Substitutions in an antibody Fv against a Pseudomonas DUF3077 protein

The target was a DUF3077 domain-containing protein from an unclassified Pseudomonas.

Target sequence, possibly a single domain: MNNDLPMKSTSSNIFNVRPGLSPEDALTNASELLASAVSMGYHGAFELVGAQRDKALGILQLVEMAQMLVDQTLEKQFPAA

Starting Fv, numbered sequentially along each chain: VH: QVQLVQSGAEVKKPGSSVKVSCKASGGTFLYHQISWVRQAPGQGLEWMGWIFPFDSLTNYAQKFQGRVIITADESSNTAYMELNSLKSEDTAVYYCAKRNYADEDGDEYQPRNALDIWGQGTMVTVSS VL: DIVLTQTPLSLPVSLGDQASISCRSSQSYVRNNGETYFHWYLQKPGQSPKLLIYKVSNRASGVPDRFSGSGSGTDFTLKISRVEAEDLGVYFCSQLGPLFQTTFGAGTKLELK

Predicted starting complex, target first:
Amino acid sequence: MNNDLPMKSTSSNIFNVRPGLSPEDALTNASELLASAVSMGYHGAFELVGAQRDKALGILQLVEMAQMLVDQTLEKQFPAA
Amino acid sequence: QVQLVQSGAEVKKPGSSVKVSCKASGGTFLYHQISWVRQAPGQGLEWMGWIFPFDSLTNYAQKFQGRVIITADESSNTAYMELNSLKSEDTAVYYCAKRNYADEDGDEYQPRNALDIWGQGTMVTVSS
Amino acid sequence: DIVLTQTPLSLPVSLGDQASISCRSSQSYVRNNGETYFHWYLQKPGQSPKLLIYKVSNRASGVPDRFSGSGSGTDFTLKISRVEAEDLGVYFCSQLGPLFQTTFGAGTKLELK
Repeated sequence: MNNDLPMKSTSSNIFNVRPGLSPEDALTNASELLASAVSMGYHGAFELVGAQRDKALGILQLVEMAQMLVDQTLEKQFPAA
Repeated sequence: QVQLVQSGAEVKKPGSSVKVSCKASGGTFLYHQISWVRQAPGQGLEWMGWIFPFDSLTNYAQKFQGRVIITADESSNTAYMELNSLKSEDTAVYYCAKRNYADEDGDEYQPRNALDIWGQGTMVTVSS
Repeated sequence: DIVLTQTPLSLPVSLGDQASISCRSSQSYVRNNGETYFHWYLQKPGQSPKLLIYKVSNRASGVPDRFSGSGSGTDFTLKISRVEAEDLGVYFCSQLGPLFQTTFGAGTKLELK
């Protein structure tokens, strides 16, 4: 049961702010979207076999690498204190 | 079962280049990450870089950036590693390895992502 | 930028001994899915490396249950409960970094006294 006050969804409000999308917020949201895509993709790949599974898994590795590039950029440009 | 078969030993002069091949047999590596790892005599393993053969996307270890070129040929199911400006310190066995991501017994949310299929190695000797 | 420090670099044993190999990572790296891609490889003389333990504690196919891996954060351990002759060789720890780079430890040579 989902009783969380969806505050939020956290970063969704940044799309309403002008001139305002901070690079840090954009990258954080991108990382979260990419993580969701990876999770969904693994679920779907469960039902594939052979070359079709290999293809799906290759796609997921590329998506995960994109997420890691985003995360590395966040760490380098906006390091946590 | 997939096997990675590498080209034969090479003897090279300093300043030259070497290109080692890695052919997959018994299956395809098109959608799998292929890594190159070398081992100098009596030394440990040193990762050089990876390629995704599908679109030839590469990533190189900083030590080799500018000297290594990793490529793949989809039609021949073969990856290549070229190392330029060879020095005596480049004398090593060069391995290709396939990163396999899935657990055979398959929790869909727990990929393996280890180098679990290795070629036999290619000895490259750099000497005058 | 991950550096893996293995200890010891040489581990002399008698057959039947317990053996323990440590690997310390310079930084913890846990993926968004909660996984740590930290692995152990065994290289026997004259052979290519073979995967032994994947994701900290999972034995690869065909690996006897006398091998166990453990650890979290930056500290990882491989244990062999009773060393057999076929276990001799060099053990490497390995960690997958943010861009799927692979880092290896320097290796631990398991050898007879």

All structures and binding effects described here were computed, not measured.

The first variant carried heavy-chain Asp103Asn, at a CDR-H3 position with no steady target contact. It was predicted to be neutral, and the starting design remained the incumbent. The asparagine only grazed target Phe46, so the lost charge probably mattered little.

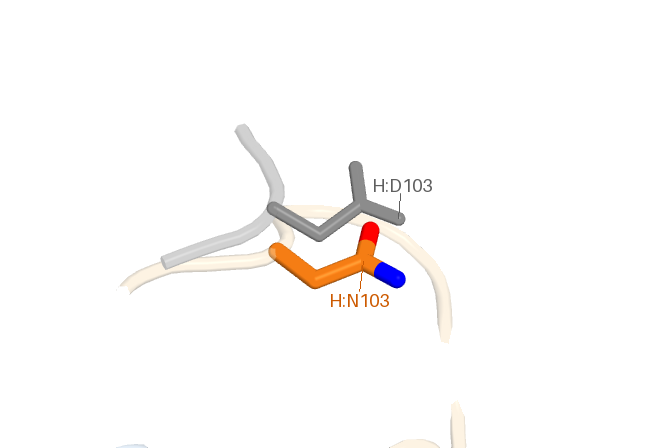
Heavy-chain Asp103Asn, with the old side chain gray and the new one orange; target residues, blue in these views, are too distant to appear here. These views use one predicted model apiece and draw its polar contacts as dashes; only those that persist from model to model count as bonds in the text.

The next variant combined heavy-chain Tyr31Met and Tyr101Leu. Tyr31, in CDR-H1, had packed against target Asp54 and Lys55, and Tyr101, in CDR-H3, against target Leu57 and Gln61. The pair was predicted to impair binding. No reliable pose emerged, so the cause was uncertain, though aliphatic side chains may replace broad aromatic rings poorly.

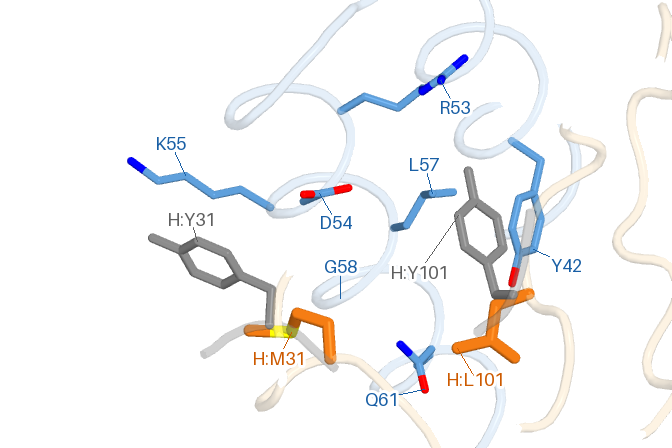
Heavy-chain Tyr31Met and Tyr101Leu, with target residues including Asp54, Lys55, Leu57 and Gln61.

Heavy-chain Tyr101Val came with light-chain Leu99Ala and Phe100Trp. Besides the tyrosine on target Leu57 and Gln61, this altered CDR-L3, where Leu99 lay on target Leu69 and Phe100 on target Met65 and Met68. The variant was a poorer predicted binder and could not be placed with confidence. Shrinking two side chains while enlarging another may have spoiled the hydrophobic fit.

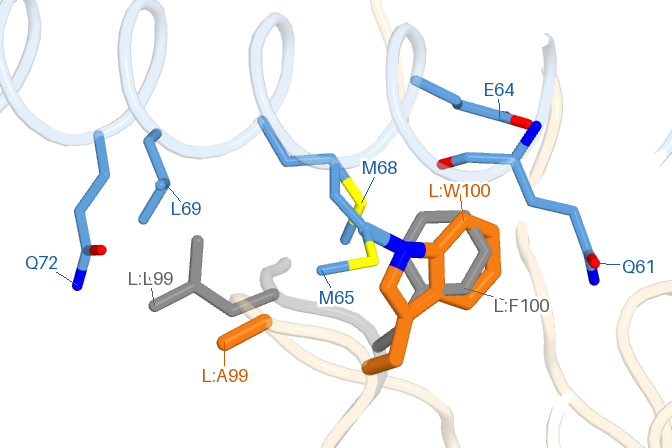
Light-chain Leu99Ala and Phe100Trp, with target residues including Met65, Met68 and Leu69.

Heavy-chain Tyr31Lys and Arg99Tyr replaced the ring on target Asp54 and Lys55 and a CDR-H3 arginine that brushed target Gln61. Together they were predicted to be deleterious. The pose was uncertain, and nothing showed which substitution was responsible.

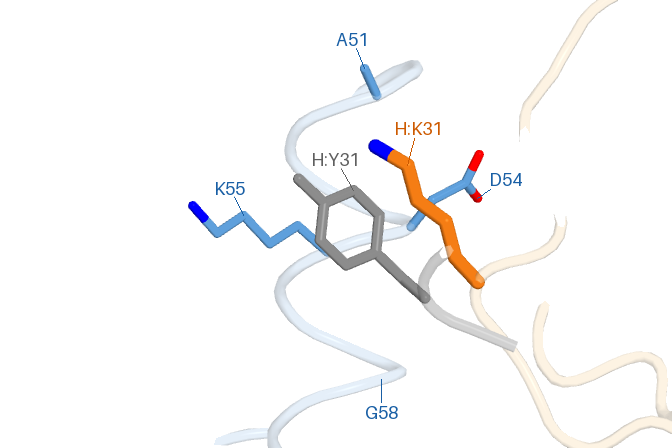
Heavy-chain Tyr31Lys, with target Ala51, Asp54, Lys55 and Gly58.

Another variant joined heavy-chain Tyr101Ala to light-chain Leu99Gly and Phe100Leu, at the positions covering target Leu57, Gln61, Met65, Met68 and Leu69. It was predicted to impair binding and gave no dependable pose. Every replacement was smaller, so lost packing surface was a plausible cause.

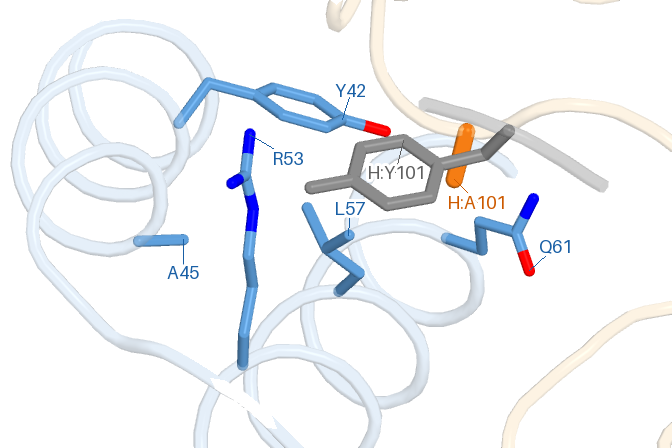
Heavy-chain Tyr101Ala, with target residues including Tyr42, Leu57 and Gln61.

Heavy-chain Tyr31Arg was paired with light-chain Asn32Glu. The tyrosine had rested on target Asp54 and Lys55, while the CDR-L1 asparagine skimmed target Ser31, Gln67 and Asp71. This was a poorer predicted binder, with no settled pose. A glutamate near target Asp71 might be repelled, but losing the tyrosine could equally explain the result.

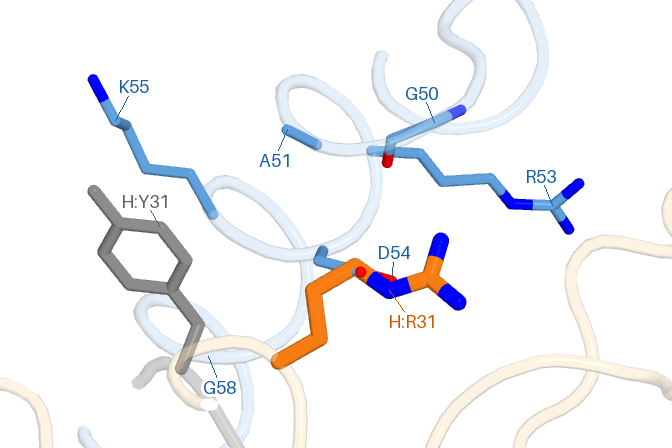
Heavy-chain Tyr31Arg laid onto the earlier design's pose, with target residues including Asp54 and Lys55.

Next came heavy-chain Gln110His with light-chain Asn32Arg and Pro98Leu. Gln110, in CDR-H3, had no steady contact, Asn32 lay lightly against target Ser31, Gln67 and Asp71, and Pro98, in CDR-L3, just reached target Met68. The combination was predicted to improve binding and became the incumbent.

Light-chain Arg32 formed salt bridges with target Glu32 and Asp71, hydrogen-bonded to Ser31, and packed on Ala35 and Gln67. Light-chain Leu98 packed on target Met68 and Gln72, and the neighboring Leu99 gained target Met65, whereas heavy-chain His110 only grazed target Tyr42. Charge pairing and fuller hydrophobic coverage probably helped, although no substitution was tested alone.

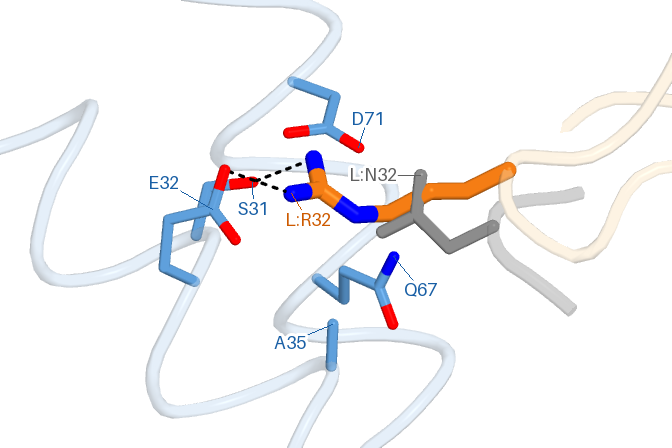
Light-chain Asn32Arg, with target Ser31, Glu32, Ala35, Gln67 and Asp71.

Heavy-chain Ala102Leu enlarged a CDR-H3 residue that packed on target Phe46 in the new incumbent. It was predicted to be deleterious. The leucine lay on target Arg53 and Leu57 instead, and light-chain Arg31 gained a salt bridge to target Glu64. The branched hydrophobic group may have been too bulky to sit against the phenylalanine.

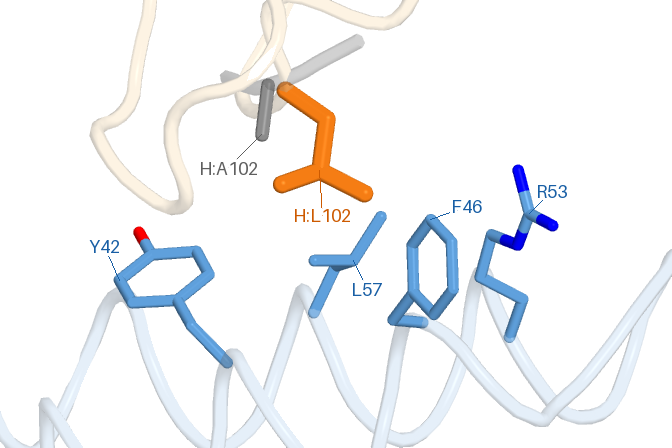
Heavy-chain Ala102Leu, with target Tyr42, Phe46, Arg53 and Leu57.

Heavy-chain Ala102Asn was then combined with light-chain Arg31Leu and Arg32Pro. The alanine had touched target Phe46, Arg31 had packed on target Met68, and Arg32 had bridged to target Glu32 and Asp71. The set was predicted to be neutral, leaving the incumbent in place.

Heavy-chain Asn102 made no steady contact, light-chain Leu31 kept target Met68, and light-chain Pro32 packed on target Glu64, Gln67 and Met68. Heavy-chain Tyr101, Tyr109 and His110 gained contacts with target Asp54, His43 and Tyr42, respectively. These gains may have offset the lost salt bridges, which were evidently dispensable in this combination.

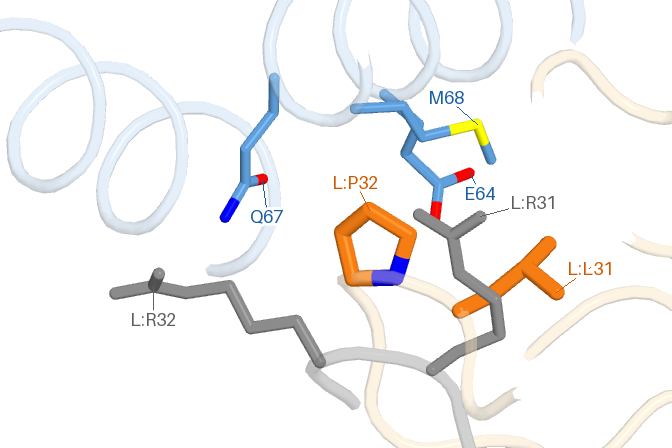
Light-chain Arg31Leu and Arg32Pro, with the old binder laid onto the new pose, beside target Glu64, Gln67 and Met68.

Light-chain Leu99Met changed the residue spanning target Met65, Met68 and Leu69. The result was a poorer predicted binder. Methionine kept Met65 and Leu69 but lost Met68, although heavy-chain Tyr109 gained a hydrogen bond to target His43. Leucine's branched shape probably filled this patch better than a flexible, unbranched chain.

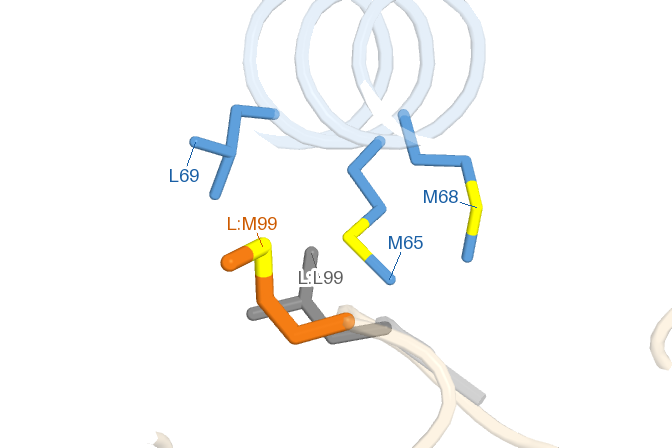
Light-chain Leu99Met, with target Met65, Met68 and Leu69.

Heavy-chain Tyr109Ala removed a CDR-H3 ring that packed on target Phe46. This was predicted to impair binding. Alanine scarcely reached the phenylalanine, and light-chain Arg32 lost its contacts with target Glu32 and Ala35. The ring may have steadied the whole binding orientation as well as packing locally.

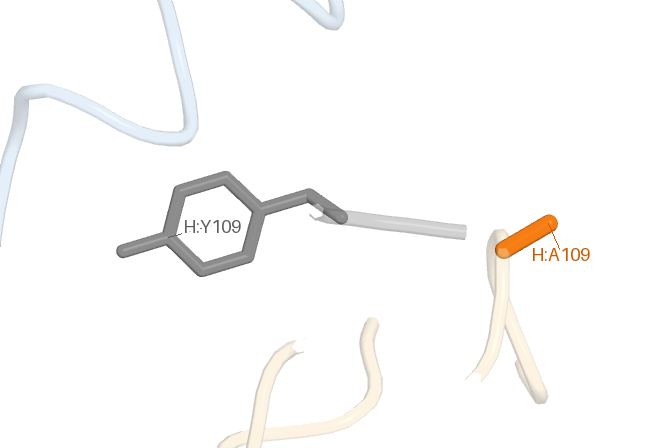
Heavy-chain Tyr109Ala, with the old binder laid onto the new pose and no target residue near enough to draw.

Heavy-chain Tyr31Asp and Phe54Leu replaced the tyrosine on target Asp54 and Lys55 and a CDR-H2 phenylalanine on target Leu62. They were predicted to be strongly deleterious, and no trustworthy pose was found. Losing both rings, while placing a carboxylate near target Asp54, could account for this.

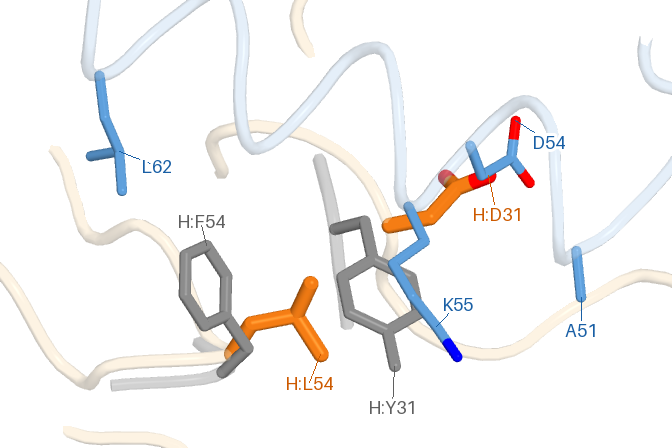
Heavy-chain Tyr31Asp and Phe54Leu laid onto the earlier design's pose, with target Ala51, Asp54, Lys55 and Leu62.

Heavy-chain His32Arg altered a CDR-H1 residue that packed on target Asp54 and hydrogen-bonded to it. The substitution was predicted to be neutral and was not kept. Arginine lay on target Leu57 rather than pairing with the aspartate. Heavy-chain Thr28 picked up a hydrogen bond to target Asp54 and packing on Ala51, perhaps compensating.

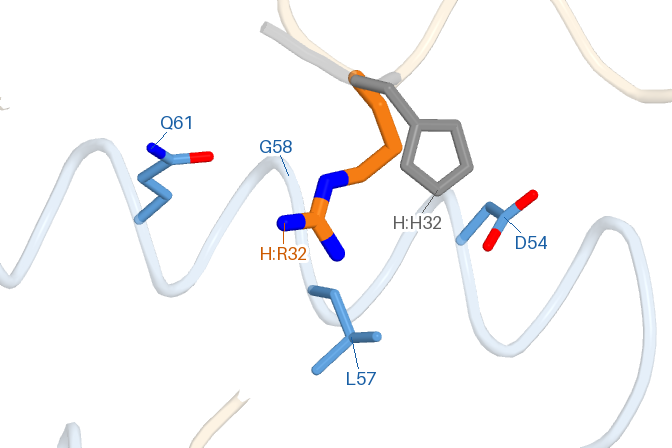
Heavy-chain His32Arg, with target Asp54, Leu57, Gly58 and Gln61.

Heavy-chain Trp50Phe, in CDR-H2, accompanied light-chain Leu99Ala. Both original residues had packed on target Met65, and the leucine also covered target Met68 and Leu69. The variant was a far poorer predicted binder, without a credible pose. Trimming both chains around the same methionine probably left the hydrophobic patch underfilled.

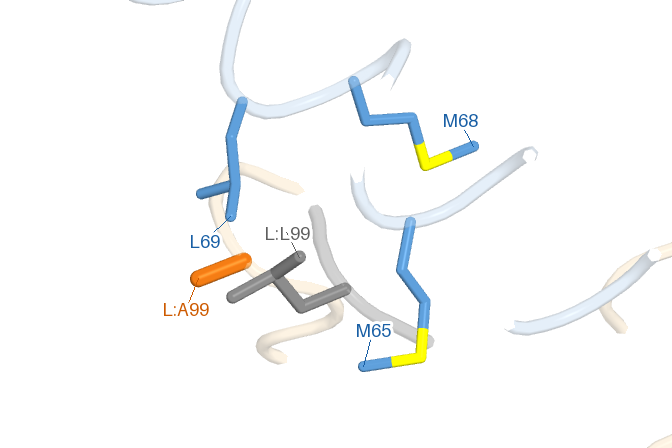
Light-chain Leu99Ala, with target Met65, Met68 and Leu69.

Heavy-chain Gln33Phe changed a CDR-H1 residue with no steady target contact. It was predicted to be beneficial, and this variant became the incumbent. The new ring packed on target Gln61 and Met65, while heavy-chain Phe52 left those residues and gained target Gly58. Heavy-chain Thr28 touched target Ala51 and replaced heavy-chain His32 as the hydrogen-bond partner of target Asp54. Since the substitution came alone, the gain belonged to it, probably through better filling of the space beside the methionine.

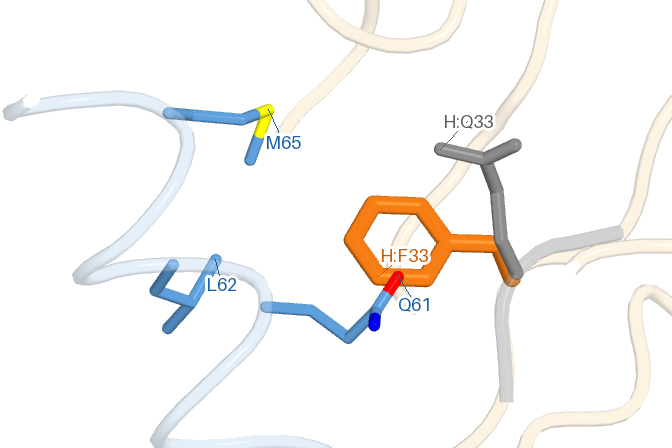
Heavy-chain Gln33Phe, with target Gln61, Leu62 and Met65.

Light-chain Tyr29Leu, Arg31Thr and Phe100Val were made together. Tyr29 had brushed target Met68, Arg31 had packed on it, and Phe100 had covered target Gln61, Glu64, Met65 and Met68. The trio was predicted to impair binding severely. Leu29 and Thr31 made no steady contact, and Val100 kept only target Met65. Heavy-chain hydrogen bonds from Thr28 to target Asp54 and from Arg99 to target Gln61 also vanished. Uncovering Met68 was a likely contributor.

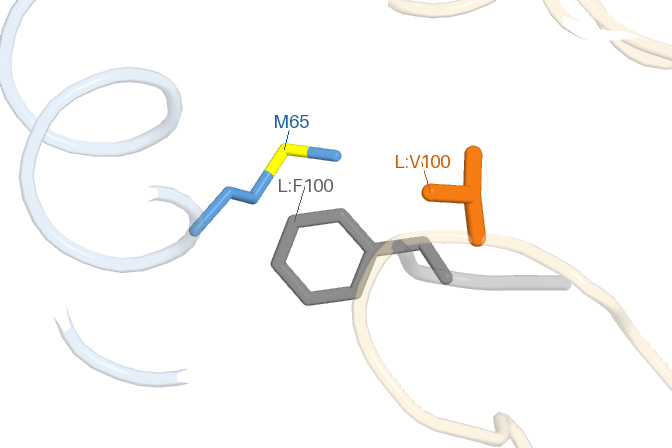
Light-chain Phe100Val, with the old binder laid onto the new pose, beside target Met65.

Heavy-chain Phe33Asn and Asn113Gly replaced the ring on target Gln61 and Met65 and a CDR-H3 hydrogen-bond partner of that glutamine. A far poorer predicted binder resulted. Asn33 hardly reached either residue, Gly113 had no steady contact, and heavy-chain Thr28 let go of target Ala51 and Asp54. Heavy-chain Phe52 returned to target Met65 and light-chain Tyr37 hydrogen-bonded to target Glu64, apparently without compensating. The result fitted a preference for a ring at heavy-chain position 33, though glycine may also have loosened CDR-H3.

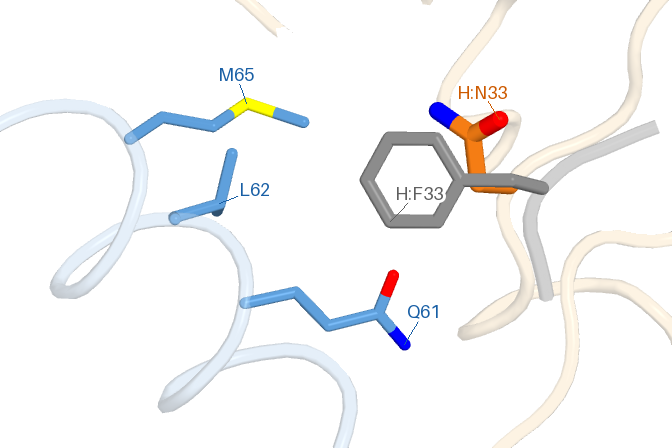
Heavy-chain Phe33Asn, with target Gln61, Leu62 and Met65.

Heavy-chain Glu104Arg and Pro111Ser both fell in CDR-H3, where the glutamate had no steady contact and the proline packed on target Tyr42 and Phe46. The pair was predicted to improve binding and became the incumbent. Arg104 packed on target Phe46, despite the nearby like charge of target Arg53, and Ser111 only skimmed target Tyr42.

Heavy-chain Tyr101 left target Gly58 and gained Tyr42 and Leu60. Heavy-chain His32 recovered its hydrogen bond to target Asp54, while heavy-chain Asn113 lost its bond to target Gln61. Arginine suits an aromatic face, and removing proline may have let the loop resettle, but their contributions were not separated.

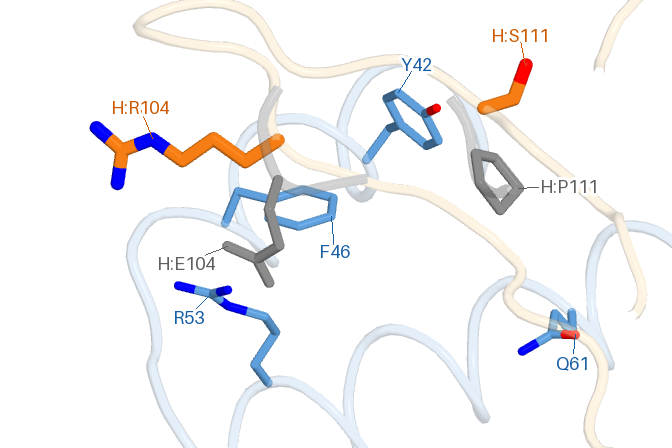
Heavy-chain Glu104Arg and Pro111Ser, with target Tyr42, Phe46, Arg53 and Gln61.

That variant was the best overall and a far better predicted binder than the start, with a moderately confident modelled interface. It carried heavy-chain Gln33Phe, Glu104Arg, Gln110His and Pro111Ser, and light-chain Asn32Arg and Pro98Leu.

Final sequence: VH: QVQLVQSGAEVKKPGSSVKVSCKASGGTFLYHFISWVRQAPGQGLEWMGWIFPFDSLTNYAQKFQGRVIITADESSNTAYMELNSLKSEDTAVYYCAKRNYADRDGDEYHSRNALDIWGQGTMVTVSS VL: DIVLTQTPLSLPVSLGDQASISCRSSQSYVRRNGETYFHWYLQKPGQSPKLLIYKVSNRASGVPDRFSGSGSGTDFTLKISRVEAEDLGVYFCSQLGLLFQTTFGAGTKLELK

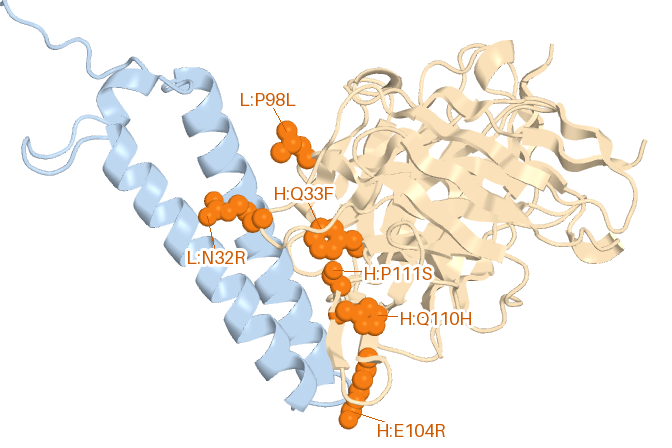
The final complex, with the target pale blue, the binder pale orange and side chains that differ from the start as orange spheres.

The predictions favored large hydrophobic side chains over the target's helical patch of Met65, Met68 and Leu69, supplied by heavy-chain Phe33 and Trp50 and light-chain Leu98, Leu99 and Phe100. Around target Tyr42, Phe46 and Leu57, they favored tyrosines at heavy-chain 101 and 109, with alanine rather than leucine at 102, and accepted arginine at 104.

At the polar edges, the favored design placed heavy-chain Tyr31 on target Asp54 and Lys55, with heavy-chain Thr28 and His32 hydrogen-bonding to the aspartate and heavy-chain Arg99 to target Gln61. Light-chain Arg31 and Arg32 paired with target Glu64 and Asp71, although an uncharged alternative fared about as well in one combination.

The predictions disfavored shrinking the hydrophobic cluster, exchanging light-chain Leu99 even for methionine, and stripping the ring from heavy-chain Tyr109. Every variant that replaced heavy-chain Tyr31 or Tyr101 was also a poorer predicted binder, though always with other substitutions present.